# A nanobody against a bacterial RNA phosphodiesterase

Let's begin with the surface that the nanobody covered on its target, an RNA 2',3'-cyclic phosphodiesterase from Bacillaceae. It was built of strands and loops, with aromatic rings lying among lysines and arginines. Structures and outcomes here were all computed, so every statement about binding is a prediction rather than a measurement.

The target: MTNDAHYFIGIPIREDIQNWLAEWQEMLQRKGQVAYKSWTHVSDLHITLLFLGGVSENKITEIIEELQKMDGLEKFHVNIGTVGTFGKRSQPRVLWAGVEGNKVLNNLQEKVANTCAMFGFKKESRPYRPHITLAKKWDPSFAKELMLPESEEFLARKDMLVDHLVVYKIHPSKSPKYEIVTAIRLN

The starting nanobody: QVQLVESGGGLVQAGGSLRLSCAASGRTSNVLAMGWFRQAPGKEREIVGAIDFIDDDEYYADSVRGRVTISRDYAQNTVYLQMNSLKPEDTAVYYCAASNSFTFYEEDLVSEYSYWGQGTQVTVSS

Predicted starting complex, target first:
């Protein structure tokens, strides 16, 4: 057993959407009652499909080969917005940009999960909740409870074409920390 | 299957310290987070603290904040809970737990964990 690198499979965020969400992150940080220790680097913004965790070099190569064989994957659109949270309501663990419910996205996630299950990655028992993490790890030294700024900007939504998914390698000591290992096009 | 084995429990005087260990074995590639929970007699099982394996983000319940530390040994698939300044109300069975998700949607963290150890008793005397 070695200290294997960590990988996940996800959908990268188009540059104009990245810039839009970075503006959200900047505004949220300036307002003083949105207190997080870790803000996602703009280049690291993504929609997660499946976390793999630690994976050997041989095994990730095999997983990528099987992902490339997936059939019937079509391009689709997702609607991104608004601001939400996971965890304790007063000090939520995760701050995110929402991804509206989407049957095609759910089917893609399930196909990815089924493919990786061939390699022993247990499928999530919980319903898939797509989102784009903006910040994590509440910092109580700045604020006792979350208060989102009152702004119509956080009510906005944007449409994004999804035309590929990627395998990410995680470099915990870097910023940005996610390396694209391979991309898998949708038709 | 993931197997979790706790050790390090016992009897300690108030103000004392204990270090709990949890060794994970089996199909650990699915484990993305581990946590420590406790259950006092007649009470619900509650989180003490957790660590995710993606970013090493740590969470601690308010009742123990500042008194406990979670750490991880990557080479041995082992998670530790260092508990200091122990109080009689810390008396409980302590459970190690593991999850195949690191994004926790709910306030009730117990429901987010799929694998559980047998528990180790910690007793803090006055």
């Amino acid at each position: 057993m070695t200290n294997d690198a960590h990988y996940f499979i996800g959908i990268p965020i188009r540059e104009d959407i990245q810039n839009w969400l970075a503006e959200w992150q900047e505004m949220l940080q300036r307002k003083g009652q949105v207190a997080y220790k870790s803000w996602t680097h703009v280049s690291d913004l993504h929609i997660t499909l499946l976390f793999l965790g630690g994976v050997s070099e041989n095994k990730i190569t095999e997983i990528i080969e099987e992902l490339q064989k997936m059939d019937g994957l079509e391009k689709f659109h997702v609607n991104i917005g608004t601001v939400g949270t996971f965890g304790k309501r007063s000090q939520p663990r995760v701050l995110w940009a929402g991804v509206e419910g989407n049957k095609v996205l759910n089917n893609l996630q399930e196909k990815v999960a089924n493919t990786c299950a061939m390699f022993g990655f247990k499928k999530e028992s919980r319903p898939y909740r797509p989102h784009i993490t903006l910040a994590k790890k509440w910092d109580p030294s700045f604020a006792k409870e979350l208060m989102l700024p009152e702004s119509e900007e956080f009510l906005a939504r944007k449409d994004m074409l999804v035309d590929h998914l990627v395998v990410y390698k995680i470099h915990p000591s870097k910023s940005p920390k996610y390396e694209i290992v391979t991309a898998i096009r949708l038709n | 299957q993931v197997q979790l084995v706790e050790s390090g429990g016992g009897l300690v005087q108030a103000g004392g310290s204990l270090r709990l260990s949890c060794a994970a074995s089996g199909r650990t590639s699915n484990v993305l987070a581990m946590g420590w929970f406790r259950q006092a007699p007649g009470k619900e099982r509650e989180i003490v603290g957790a660590i995710d394996f993606i970013d090493d983000d740590e969470y601690y319940a308010d009742s123990v904040r500042g008194r406990v530390t979670i750490s991880r040994d990557y080479a041995q698939n082992t998670v530790y809970l260092q508990m200091n300044s122990l109080k009689p109300e810390d008396t409980a069975v302590y459970y190690c737990a593991a999850s195949n998700s690191f994004t926790f949607y709910e306030e009730d963290l117990v429901s987010e964990y799929s694998y559980w150890g047998q528990g180790t008793q910690v007793t803090v005397s006055s």

Numbering runs sequentially along each chain, with no antibody scheme. Each step was compared with the working design, the best so far. Substituted residues belong to the nanobody, and the residues they touch belong to the target.

## CDR3 and the loop around the target's Arg126

The first step was S101I, at a CDR3 serine that hydrogen-bonded to Glu124 and Arg126. It ranked better and became the working design. Isoleucine packed against Arg126, probably making use of the nonpolar stretch of that long side chain.

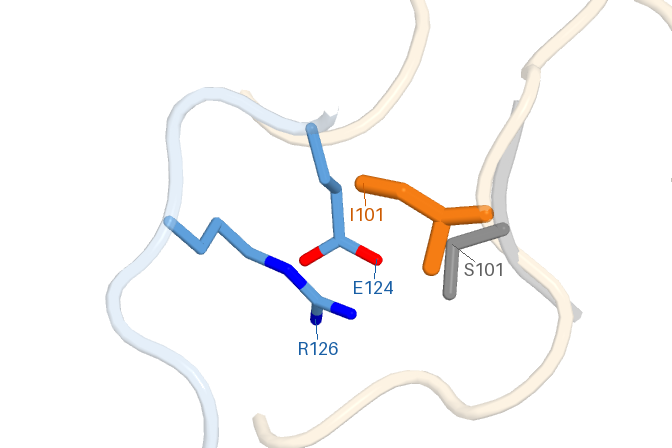
S101I beside Glu124 and Arg126, with the old side chain gray, the new one orange and target residues blue. These views use one predicted model apiece and draw its polar contacts as dashes; some don't hold up in repeat predictions, and the text doesn't count them.

Next came I101L with F104L. Ile101 rested on Arg126, while Phe104 grazed Phe86, Arg93 and Arg126. The calculation strongly disfavored the pair. Leu101 packed on Glu124 and Arg126, and Leu104 made a backbone hydrogen bond to Arg93, so the contacts offered no clear explanation.

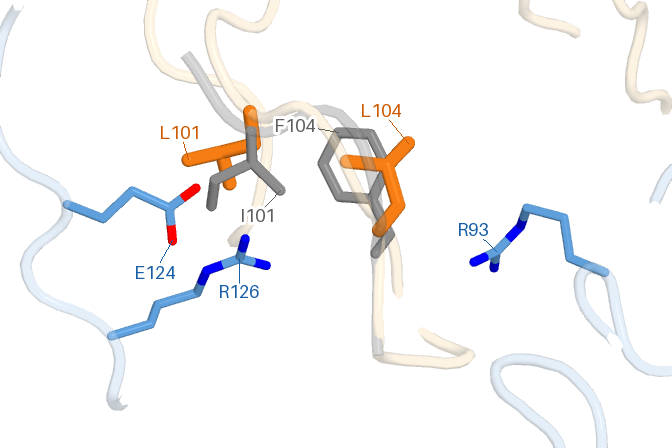
I101L and F104L with the target's Arg93, Glu124 and Arg126.

N100Q lengthened an asparagine that brushed Lys122 and Lys123. This ranked worse. Glutamine only skimmed Lys122, and the nanobody's Thr103 lost its packing on the target's His131, suggesting that the extra length disturbed CDR3.

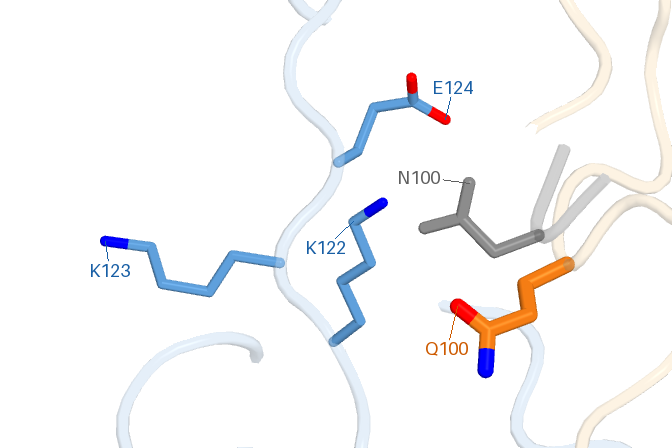
N100Q near the target's Lys122, Lys123 and Glu124.

## Across the three loops

R27Y in CDR1 came with D52E in CDR2. Arg27 lightly touched Gly120, and Asp52 lightly touched Lys136. The ranking hardly moved, and the working design stayed. Tyr27 found no steady partner and Glu52 only grazed Arg93 and Lys136, so both positions seemed peripheral.

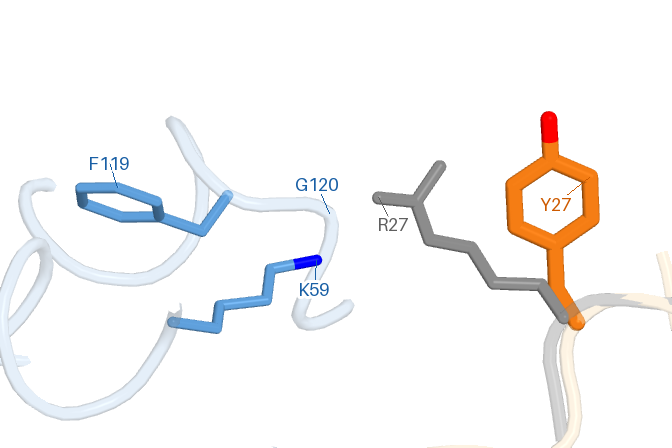
R27Y with the target's Lys59, Phe119 and Gly120.

Then S29H and T103Y were tried together. Ser29 skimmed Leu52 and Gly54; Thr103 packed on Phe86 and His131, its backbone hydrogen-bonded to Arg126. The pair was computed to be unfavorable. His29 reached Gly120 and Phe121, and Tyr103 added Phe51, but the nanobody's Tyr105 lost its hydrogen bond to the target's Arg129 backbone. Bigger rings may have added contact at some cost in fit.

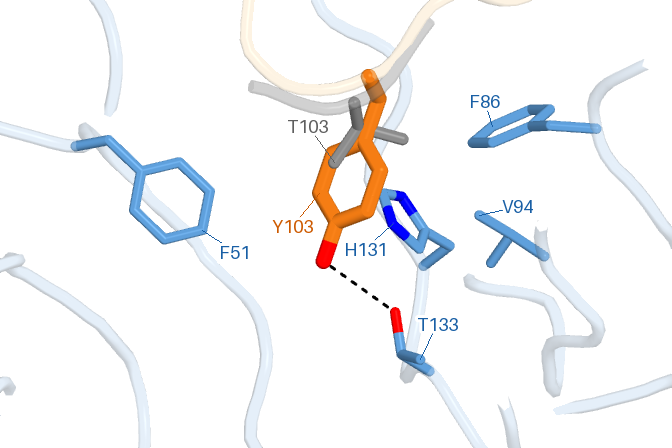
T103Y among the target's Phe51, Phe86, Val94 and His131.

The following step combined D55N and Y115F. Asp55 formed salt bridges with Lys136 and Lys177, whereas Tyr115 just brushed Lys122. The variant ranked far worse and could not be placed reliably on the target. Neutralizing an acid between lysines was the likelier cause, though it was not tested alone.

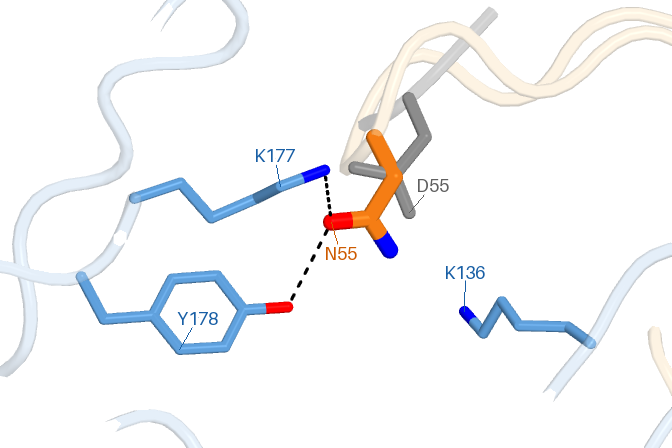
D55N with the target's Lys136, Lys177 and Tyr178.

R27L was paired with Y105D. Arg27 grazed Gly120, while Tyr105 lay against Phe86, Arg126 and Arg129 and hydrogen-bonded to the backbones of Gly87 and Arg129. This was strongly disfavored, and no dependable binding arrangement emerged. Even near arginines, a small acid probably could not replace the ring's packing.

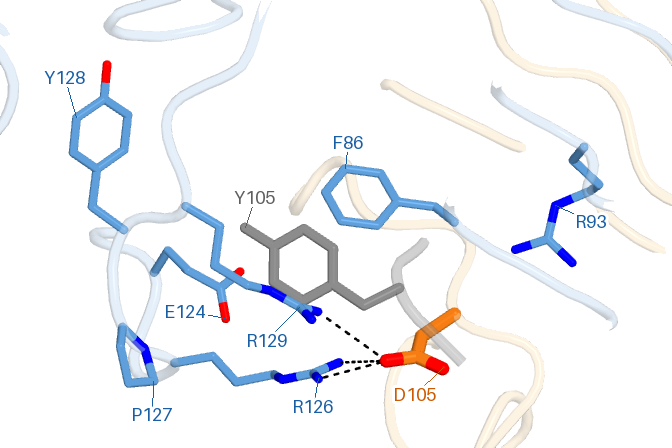
Y105D near the target's Phe86, Arg93, Arg126 and Arg129.

L32I moved the branch point of a CDR1 leucine that packed on Phe51. On its own, it ranked far worse. Isoleucine still met Phe51, but the nanobody's Ile54 and Thr103 lost their packing on the target's His6 and His131, respectively. Branching nearer the backbone may have nudged the neighboring loops.

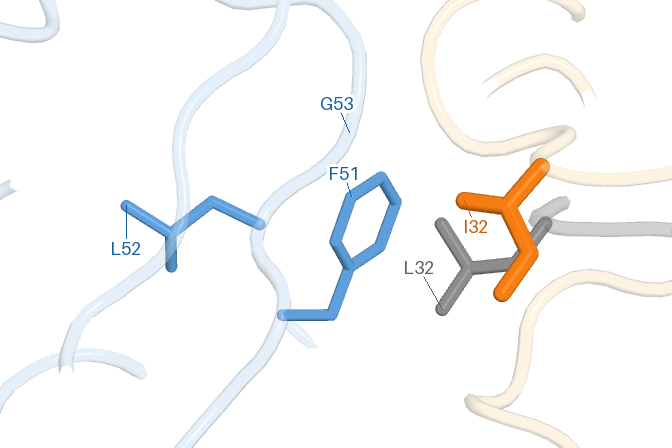
L32I beside the target's Phe51, Leu52 and Gly53.

R27Q and Y105R returned to the arginine grazing Gly120 and the tyrosine lying on Phe86, Arg126 and Arg129. The calculation found this highly unfavorable. Gln27 still grazed Gly120, but Arg105 left Phe86 and brought positive charge close to Arg126. Lost ring packing and repulsion were both plausible causes.

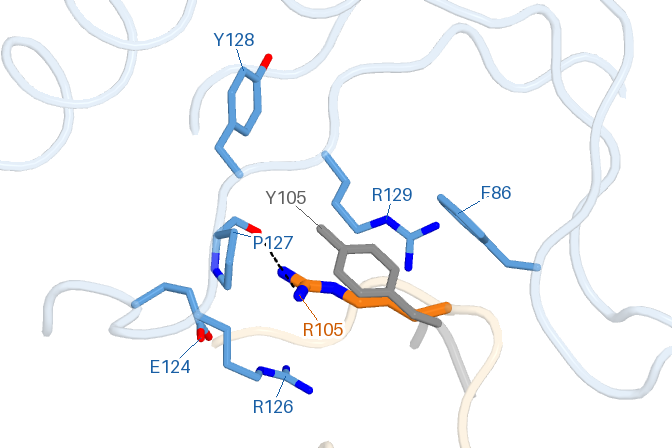
Y105R with the target's Phe86, Arg126, Pro127 and Arg129.

Within CDR3, I101M and E107L replaced residues packed on Arg126 and Lys88, respectively. They ranked much worse. Met101 shifted to Glu124 and Leu107 to Arg93, while the nanobody's Phe102 and Thr103 came off the target's Phe51 and Phe86. Either substitution could have unseated the loop.

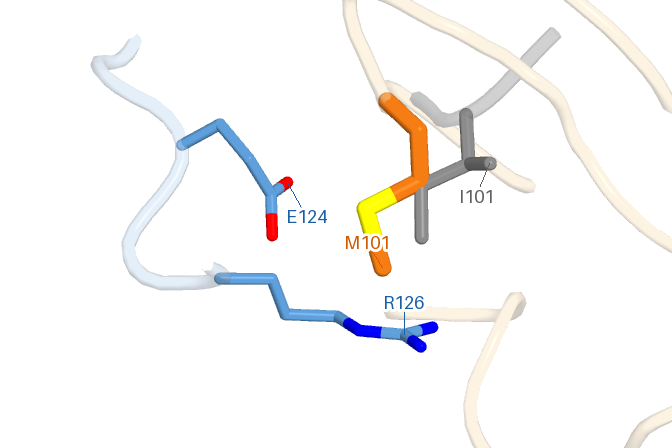
I101M with the target's Glu124 and Arg126.

## The target's N-terminal end, lysines and aromatic rings

In CDR2, F53L came with D55E. The Phe53 backbone hydrogen-bonded to His6, and Asp55 bridged to Lys136 and Lys177. The pair was favored by the calculation and carried forward. Leu53 packed on Met1, while Glu55 kept the salt bridges and also packed on Lys177. Added reach with the same charge may have helped, although neither substitution was isolated.

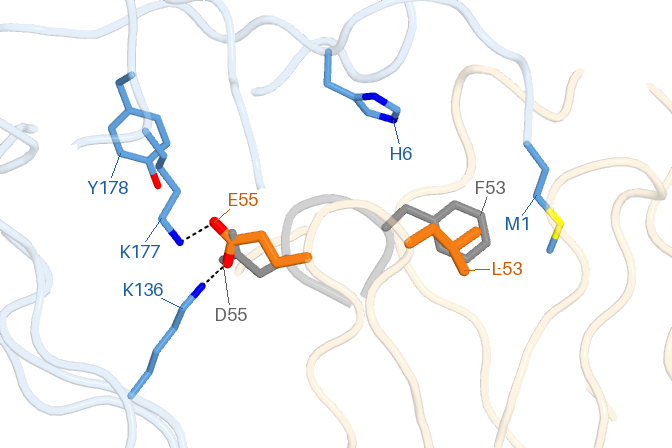
F53L and D55E with the target's Met1, His6, Lys136 and Lys177.

Next, L32I and F102M changed residues that both packed on Phe51. The result ranked far worse. Ile32 now barely reached Gly53, and Met102 only brushed Arg126. Losing Phe51 was the likely problem, but L32I had already been costly alone, leaving methionine's share unclear.

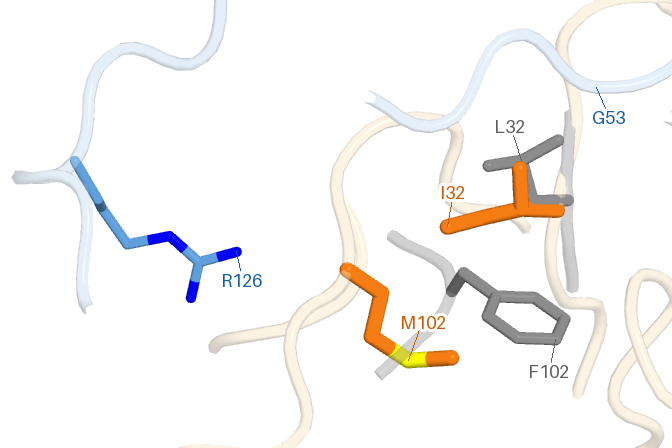
L32I and F102M near the target's Gly53 and Arg126, with the old binder laid onto the new pose.

F102Y added a hydroxyl to the ring resting on Phe51. It ranked about level and was not retained. Tyrosine kept Phe51 and hydrogen-bonded to Lys136, but the nanobody's Arg27 and Asn30 lost their bonds to the target's Gly120 backbone, perhaps offsetting the gain.

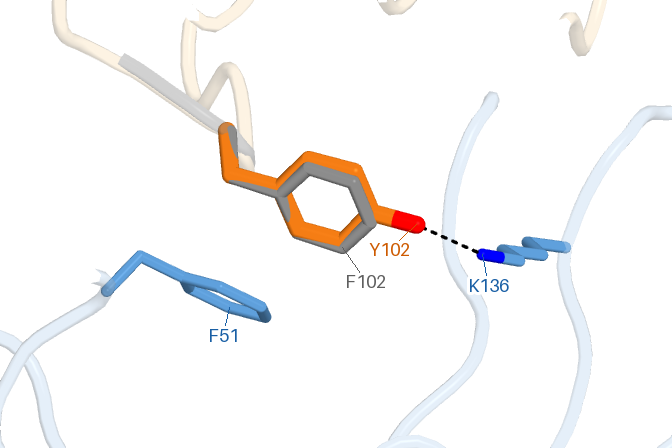
F102Y with the target's Phe51 and Lys136.

E55Y and D57T replaced CDR2 acids: Glu55 paired with Lys136 and Lys177, and Asp57 with Lys136 and Lys137. This was computed to be very unfavorable, leaving no trustworthy placement. The lysine cluster probably needed the negative charge.

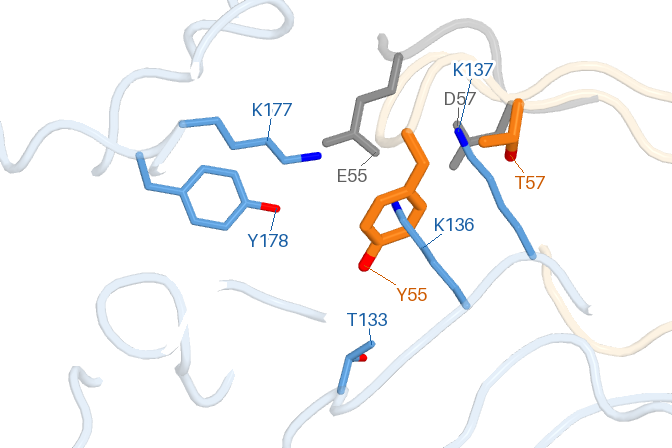
E55Y and D57T near the target's Lys136, Lys137 and Lys177, with the variant laid onto the earlier design's pose.

Then came L53I with Y105F. Leu53 touched Met1; Tyr105 packed on Phe86, Arg126 and Arg129 and shared a backbone hydrogen bond with Gly87. The calculation heavily disfavored them. Ile53 merely grazed His6, and Phe105 kept Phe86 and Arg129 but lost Arg126 and Gly87. The hydroxyl may have helped position the ring, though L53I could also have been responsible.

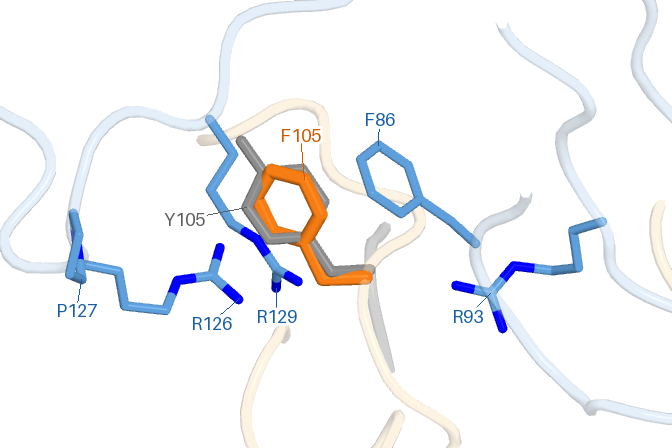
Y105F with the target's Phe86, Arg93, Arg126 and Arg129.

## The CDR1 edge and its neighboring loops

N30S was combined with D57E. Asn30 hydrogen-bonded to the Gly120 backbone and packed on Phe121, while Asp57 bridged to Lys136 and Lys137. The pair ranked worse. Ser30 only skimmed Leu52, and Glu57 packed on Lys137 without the salt bridges. The longer acid may have put its charge in the wrong place.

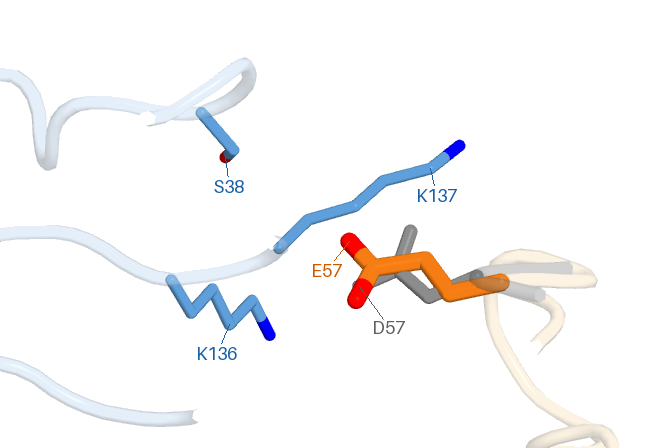
D57E near the target's Ser38, Lys136 and Lys137.

Another step joined F102Y with D108N. Phe102 lay on Phe51, and Asp108 had no steady partner. This was computed to be favorable and became the working design. Tyr102 kept Phe51 and made a backbone hydrogen bond to Arg126, while the nanobody's Glu55 gained packing on the target's Ile170 and Tyr178. Since F102Y alone had been neutral, D108N presumably contributed, though Asn108 had no steady contact to show how.

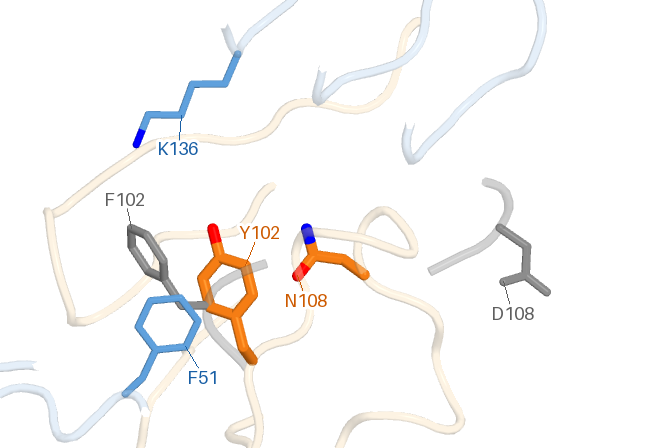
F102Y and D108N, with the target's Phe51 and Lys136.

N30G and L53S trimmed an asparagine that touched Gly120 and Phe121 and a leucine whose backbone hydrogen-bonded to His6. They ranked better and were kept. Gly30 only brushed Leu52 and Phe121, Ser53 retained the His6 bond, and the nanobody's Ser29 gained a hydrogen bond to the target's Lys59. Together, the smaller residues may have let the loops settle differently.

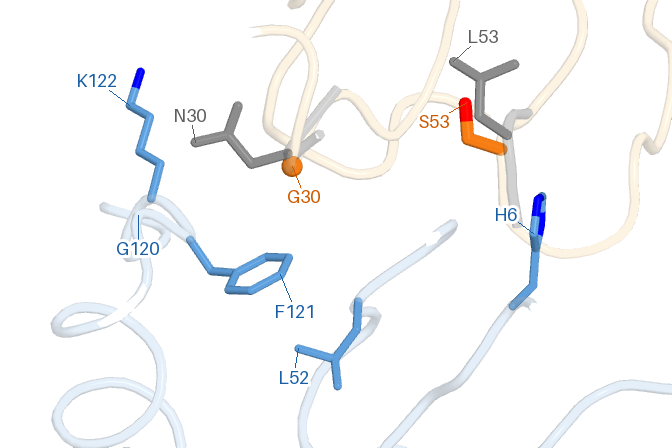
N30G and L53S with the target's His6, Leu52, Gly120 and Phe121.

## The whole interface

That left the best design overall, carrying N30G, F53S, D55E, S101I, F102Y and D108N. It ranked far better than the start, and its interface was predicted with confidence.

The final nanobody: QVQLVESGGGLVQAGGSLRLSCAASGRTSGVLAMGWFRQAPGKEREIVGAIDSIEDDEYYADSVRGRVTISRDYAQNTVYLQMNSLKPEDTAVYYCAASNIYTFYEENLVSEYSYWGQGTQVTVSS

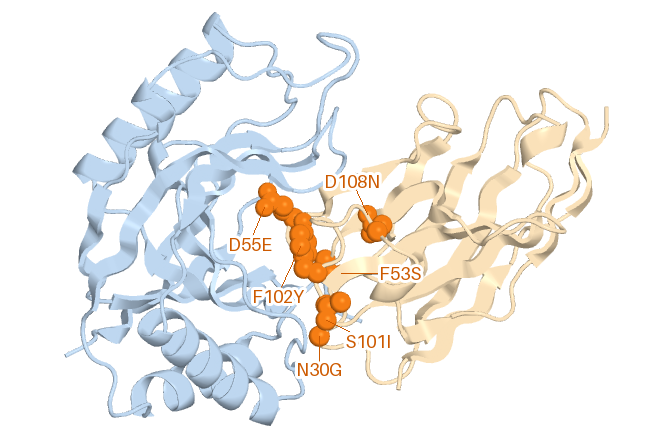
The final complex, with the target pale blue, the nanobody pale orange and side chains that differ from the start as orange spheres.

So what did this target want? The predictions favored acids facing its basic residues: nanobody Glu55 and Asp57 against the cluster of Lys136, Lys137 and Lys177. The unchanged Asp62, Glu106 and Glu112 likewise paired with the target's Lys88, Arg129 and Arg126, respectively.

Around the target's Phe51, they favored leucine at nanobody position 32 and an aromatic ring at 102. They favored isoleucine at 101, by the target's Glu124 and Arg126, and tyrosine at 105, which ended up against Phe86, Val94 and His131. Small residues at 30 and 53 were favored together, as was asparagine at 108 alongside Tyr102.

The clearest things to avoid, by these predictions, were isoleucine at 32 and glutamine at 100, each tested alone. Removing the charge at 55, changing Asp57 or replacing Tyr105 also accompanied poorer rankings every time, although always with a second substitution.